The target is a VOC domain-containing protein.

Target sequence: MELGAFSVSLTVKDINKSKAFYENLGFQSFGGDPEQHWLIMKNGSCVIGLFQGMFEQNILTFNPGWNQEAENMDWFTDVRDLQKQLKEKGIKILSEADEAGEGPESFTIEDPDGNPILIDQHR

Starting nanobody, numbered sequentially along the chain: QVQLVESGGGLVQAGGSLRLSCAASGRTLRHTINGWFRQAPGKERDIVAAIVSELGLTYYADSVKGRFTISRDNAKNTVYLQMNSLKPEDTAVYYCNALPVPLISSDRYVSWGQGTQVTVSS

A model of the two together, with the target as the first chain:
């Protein structure tokens, strides 16, 4: 099972302080805008998002159909098919993708410890 | 492009309530983080509340916790801010925004509305 590109979305209190911290770990800005309270940073294949004041739990995010450069992959499992496969494995889907149609969709799950996981297809 | 229009502002007495609406057109608010911000005269624009509706996750600034509630109605493509127990210090222009849910790429957009004035008199 391939879930696509991976990132961790971190809730932060001071995005400029956090940006400086991750720059010292070799991360560089990739997208977003700190003045708009969000920023995506990369260090090689490691991707993090910094979000100031938007949610209170860190989020694991997967993007079906994208590689770690946010480029479309030639082959991938559609988010609706991933949802069906996870349901067959007995995993509870919290916010379901609409199984009708094509293109962008998302669903959410939690791990056994309640950590949020977002499966978010943008193609 | 998504276009956002705020409404529901006005003049209210301290202790009163208002409900702000942020109606979206052009694109669905699905797959977005929606926030309410406010700006008082001479001050910077500050976060008030935000919602990631696919996860049921919300955020509230400490100054509004317990008084304000953010919600989203996907069928109406609208985000709401219910403001109760209003205080004079809540006086500001209130703006809503939409940005992509946390994702690996995009600096294409944060969409903002034009704002709606809330004035709380003592």
């Amino acid at each position: 099972m391939e879930l696509g590109a991976f990132s961790v979305s971190l809730t932060v209190k001071d995005i400029n302080k956090s940006k400086a911290f991750y720059e010292n770990l070799g991360f560089q800005s990739f997208g977003g805008d700190p003045e708009q309270h969000w920023l995506i940073m990369k260090n090689g294949s490691c991707v993090i998002g910094l979000f100031q004041g938007m949610f209170e739990q860190n989020i694991l995010t997967f993007n079906p159909g994208w590689n770690q450069e946010a480029e479309n992959m030639d082959w991938f499992t559609d988010v609706r098919d991933l949802q069906k496969q996870l349901k067959e494995k007995g995993i509870k889907i919290l916010s379901e993708a609409d199984e009708a149609g094509e293109g962008p969709e998302s669903f959410t799950i939690e791990d056994p410890d309640g950590n949020p996981i977002l499966i978010d297809q943008h193609r | 492009q998504v276009q956002l229009v705020e409404s529901g502002g006005g003049l209210v007495q301290a202790g009163g309530s208002l409900r702000l609406s942020c109606a979206a057109s052009g694109r669905t608010l699905r797959h977005t983080i929606n926030g309410w911000f406010r700006q008082a005269p001479g001050k910077e624009r500050d976060i008030v509340a935000a919602i990631v509706s696919e996860l049921g996750l919300t955020y509230y600034a400490d100054s509004v916790k317990g008084r304000f509630t953010i919600s989203r109605d996907n069928a109406k493509n609208t985000v709401y801010l219910q403001m109760n127990s209003l205080k004079p210090e809540d006086t500001a222009v209130y703006y809503c925004n939409a940005l992509p849910v946390p994702l690996i790429s995009s600096d294409r957009y944060v969409s903002w509305g034009q704002g709606t004035q809330v004035t709380v008199s003592s």

All structures and binding outcomes here are computed predictions, and none has been measured.

Predicted binding to the target under I33->G is severely impaired compared with the starting design, our first reference. In CDR1 of the binder, I33 rests against the target's F51, M54 and F55. The mutant cannot be placed reliably on the target, but removing the side chain probably leaves this hydrophobic patch poorly covered.

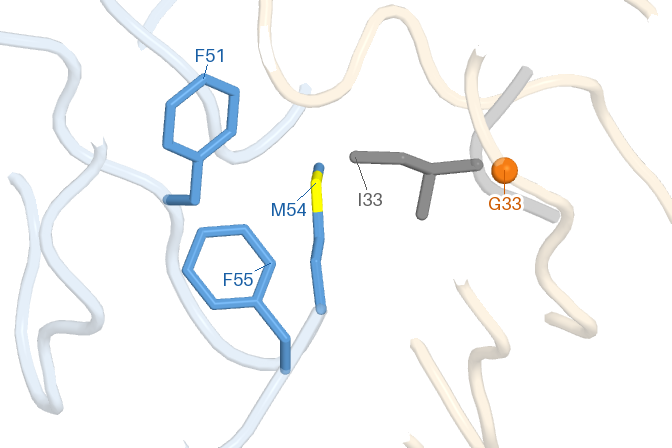
I33->G beside target F51, M54 and F55, with the old side chain in gray, the new residue in orange and target residues in blue. Dashes in these pictures mark polar contacts in a single prediction; only those that persist from model to model count as bonds in the text.

P102->R likely makes the nanobody a looser binder than the reference. This CDR3 proline meets target S9 and F51. The mutant's pose is uncertain, so we can only infer that a long, charged side chain suits this partly aromatic site poorly.

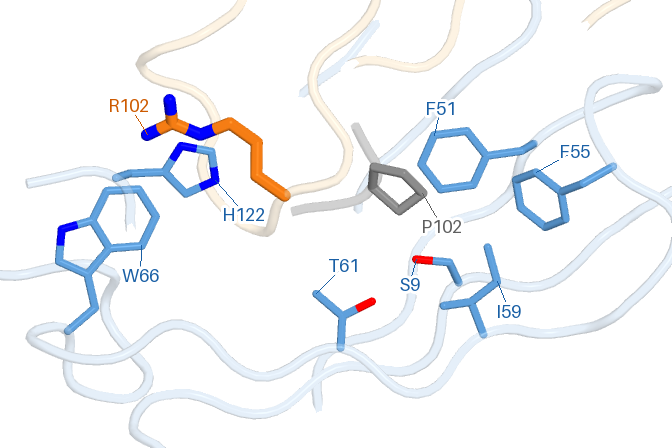
P102->R among target S9, F51, W66 and H122.

The V52->P + L99->V + I104->L mutant should bind far less avidly than the reference. Beforehand, V52 in CDR2 touches target F55, while in CDR3, L99 meets target W38 and M54, and I104 lies among target A5, V47, W66, Q68 and A70. Proline may distort CDR2 and valine may not reach as far as leucine, but without a dependable model or separate mutants, the cause stays open.

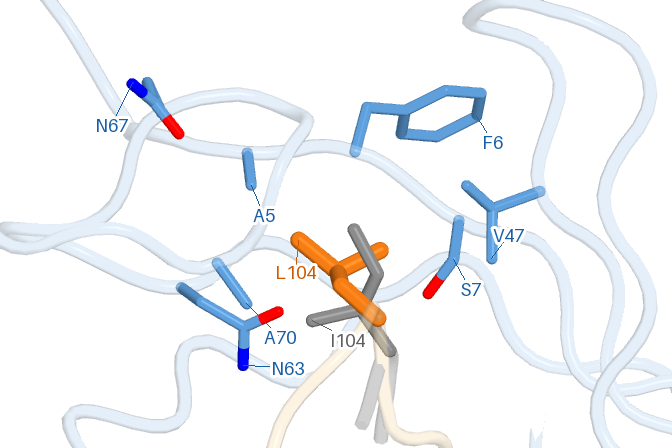
I104->L near target A5, V47 and A70.

E54->S + D107->R likely leaves complex formation about unaffected, and the reference stays. Binder position 54, in CDR2, keeps its backbone hydrogen bond to target T108, which apparently does not require glutamate. Position 107, in CDR3, only grazes the target around G31 with either residue, which may explain why reversing its charge is tolerated.

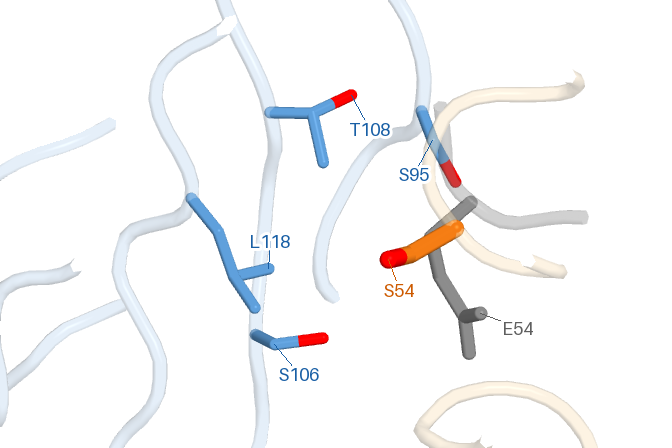
E54->S beside target S95, S106 and T108.

Computed binding under S105->K is essentially preserved, and the mutation is not kept. The CDR3 serine lies against target W66, whereas lysine just brushes target A70. Binder I104 loses target Q68 and binder H31 gains target P104, so the small changes may cancel.

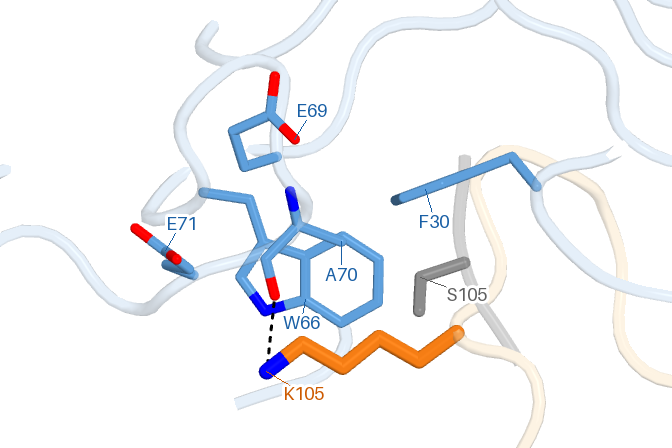
S105->K near target W66, E69 and A70.

R30->S + P100->I likely loosens binding relative to the reference. R30 in CDR1 forms a salt bridge with target E105, and P100 in CDR3 sits against target W38. No trustworthy pose emerges for the mutant. Losing the charge pair or the proline's rigidity could matter, and this pair does not separate the two.

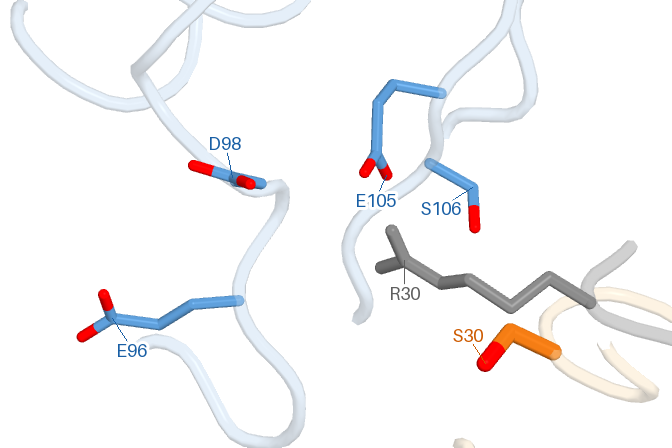
R30->S near target E96, E105 and S106.

The I33->P + P102->S mutant should bind much less avidly than the reference. Both original residues touch target F51, one from CDR1 and one from CDR3. The new arrangement is unresolved, but both replacements offer less nonpolar surface to that ring, and proline may also strain the backbone at binder position 33.

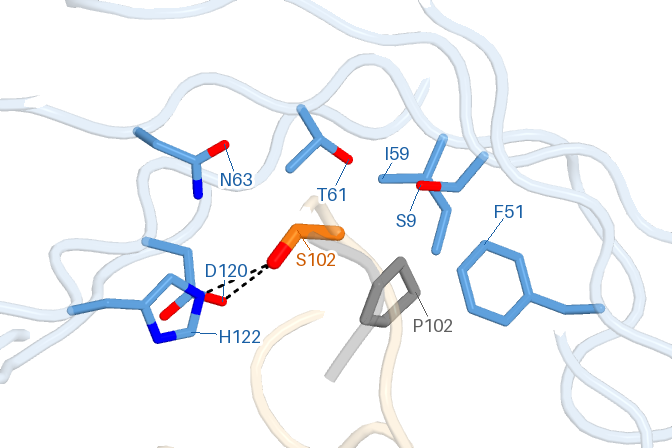
P102->S among target S9, F51, I59 and H122.

L57->N is predicted to disfavor complex formation strongly. This CDR2 leucine nestles against target F55, Q57 and I59. Asparagine is similar in size but polar, so although its contacts cannot be assigned, the result suggests that this site needs a hydrophobic partner.

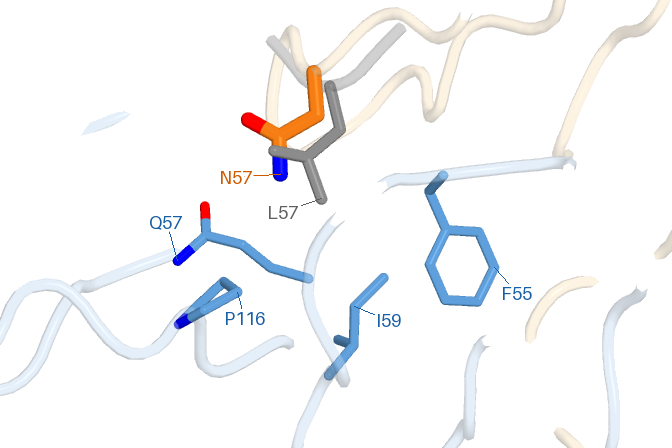
L57->N beside target F55, Q57, I59 and P116.

Modelled binding under I33->Q + L57->H + I104->V is greatly impaired. Binder positions 33 and 57, which both touch target F55 in the reference, become more polar, while position 104 shrinks beside target V47 and W66. The complex cannot be modelled with confidence. The loss agrees with the single mutants at 33 and 57, though valine may contribute too.

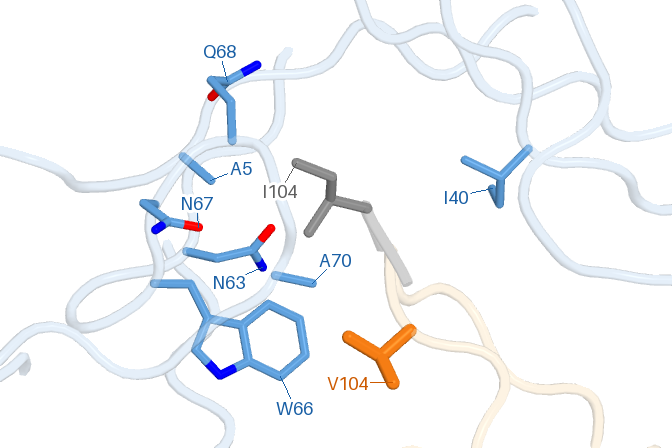
I104->V, laid onto the earlier design's pose, near target A5, W66, Q68 and A70.

R108->Y likely makes the nanobody a tighter binder, and this mutant replaces the starting design as the reference. The CDR3 arginine has no lasting contact with the target, whereas tyrosine settles against target W38, plausibly because its ring suits the broad indole surface. The rest of the loop adjusts: binder V101 gains target T61, binder P102 gains target S7 and G49, and binder I104 leaves target A5, V47 and Q68.

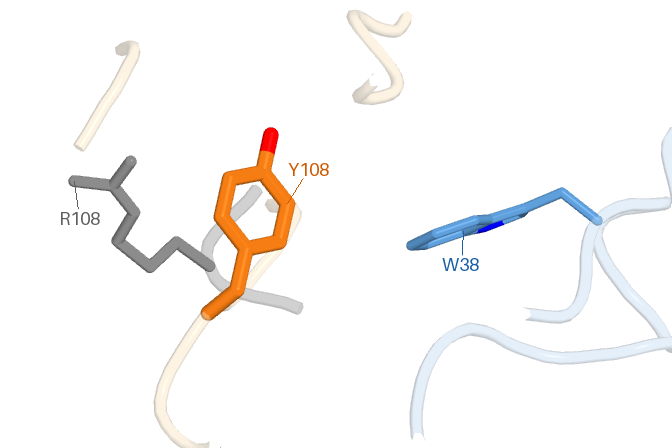
R108->Y beside target W38.

The H31->L + P102->I + I104->L mutant should bind more avidly than the reference, and all three mutations are carried forward. The binder shifts on the target. In CDR1, position 31 exchanges target E105, S106 and D120, including a hydrogen bond to D120, for the nonpolar L118. In CDR3, position 102 moves from target S7, S9 and G49 to W66 and H122, and position 104 moves from target F30 and I40 to V47, W66 and Q68. Gathering aliphatic side chains around target W66 may help, but no single mutation can take the credit.

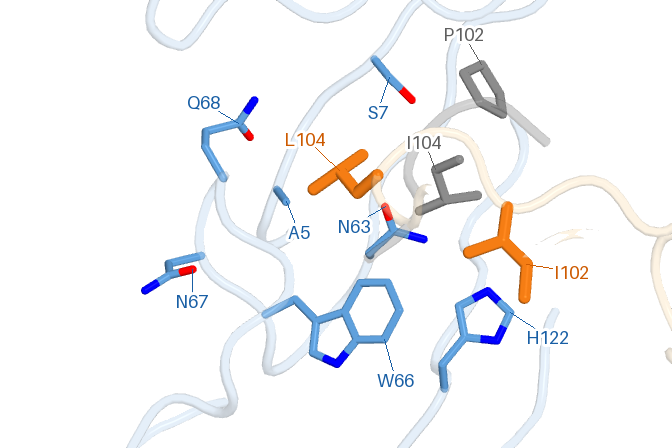
P102->I + I104->L near target W66, Q68 and H122.

Y59->F + L103->V + Y108->R likely disfavors complex formation and is dropped. In CDR2, phenylalanine keeps the tyrosine's contacts with target G53, M54 and E56 and adds F55. In CDR3, the shorter V103 retains target S7 but trades G49 and F51 for I40. Binder R108 still reaches target W38, yet lacks the contact and hydrogen bond that Y108 makes with the backbone of target G32. Undoing the earlier gain at 108 is a plausible cause, though it is not isolated here.

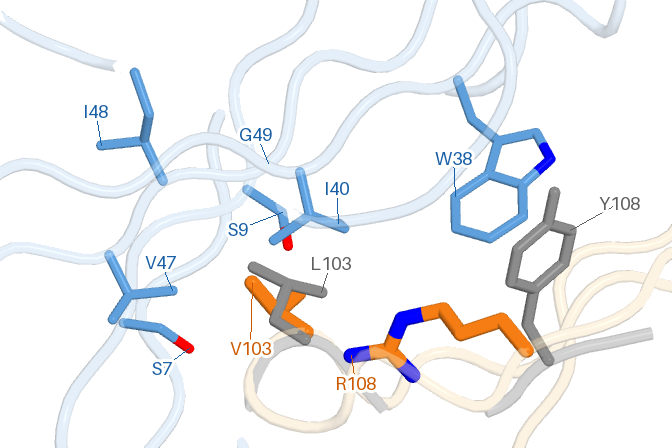
L103->V + Y108->R near target S7, W38, I40 and G49.

Predicted binding under R30->G + E54->S is improved, giving a new reference. Binder R30 gives up its salt bridge to target E105 and its hydrogen bonds to target E96 and S106, and glycine only skims target D120 and H122. Binder position 54 swaps a hydrogen bond to target S95 for a backbone one to T108. The lost polar contacts do not explain a gain. Perhaps the loops settle better, since binder L31 now reaches target F51 and binder V101 reaches target W38.

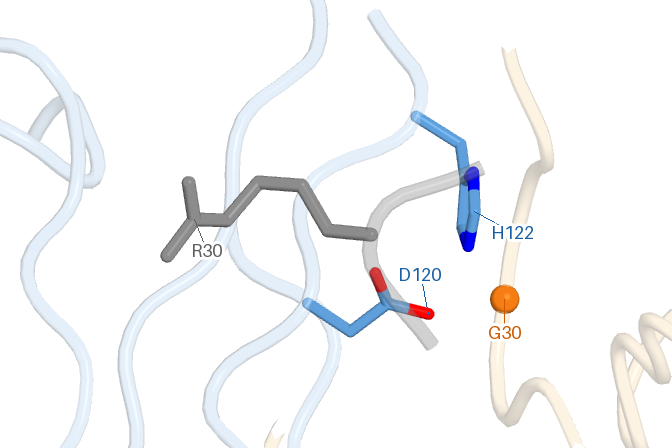
R30->G near target D120 and H122, with the old binder laid onto the new pose.

L55->F likely makes the binder neither tighter nor looser, so leucine stays. This CDR2 residue already covers target I59, T108 and P116, and the ring extends to I117 and L118. Elsewhere, binder L31 gains target I59 while binder L104 loses target A5. Leucine seems to supply enough nonpolar surface already.

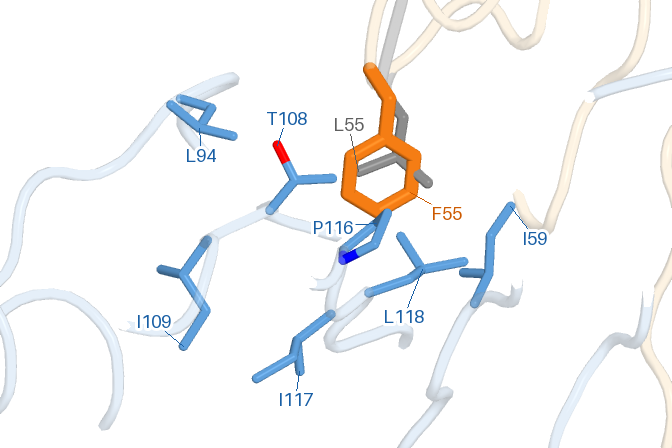
L55->F among target I59, T108, P116, I117 and L118.

The L55->F + S106->G + V110->N mutant should bind about as well as the reference and is not adopted. Phenylalanine makes the same extended contacts. In CDR3, S106 leans on target F30, which glycine scarcely reaches, while N110 turns a glancing contact with target Q36 into a hydrogen bond. These changes may offset one another, or each may matter little.

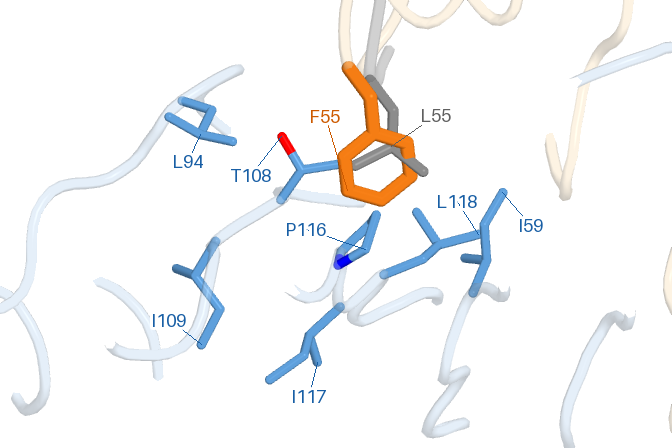
L55->F in the triple mutant, beside target I59, T108, P116 and L118.

The best design carries R30->G + H31->L + E54->S + P102->I + I104->L + R108->Y. It is predicted to bind far better than the starting nanobody, through a confidently modelled interface.

Final sequence: QVQLVESGGGLVQAGGSLRLSCAASGRTLGLTINGWFRQAPGKERDIVAAIVSSLGLTYYADSVKGRFTISRDNAKNTVYLQMNSLKPEDTAVYYCNALPVILLSSDYYVSWGQGTQVTVSS

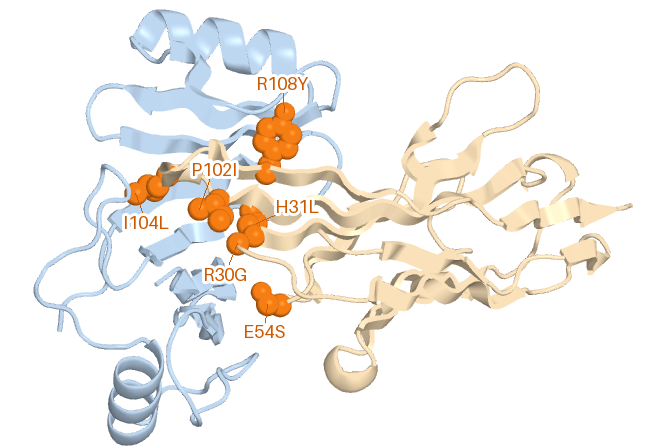
The final complex, with the target in pale blue, the binder in pale orange and side chains that differ from the start as orange spheres.

For this target, the predictions favor a largely hydrophobic binding surface. Binder I33 covers target F51 and M54, with help from binder L31, A50, Y59 and L99, while binder V52, L55 and L57 surround target I59. In CDR3, they favor tyrosine at 108 against target W38 and, as part of a combination, aliphatic residues at 102 and 104 around target W66. Small residues at binder positions 30 and 54 work together in this setting, where the salt bridge to target E105 is dispensable.

The predictions argue against stripping the side chain from binder position 33, making 57 polar or putting arginine at 102. Extra bulk at 55 brings no evident benefit, even though it touches more of the target.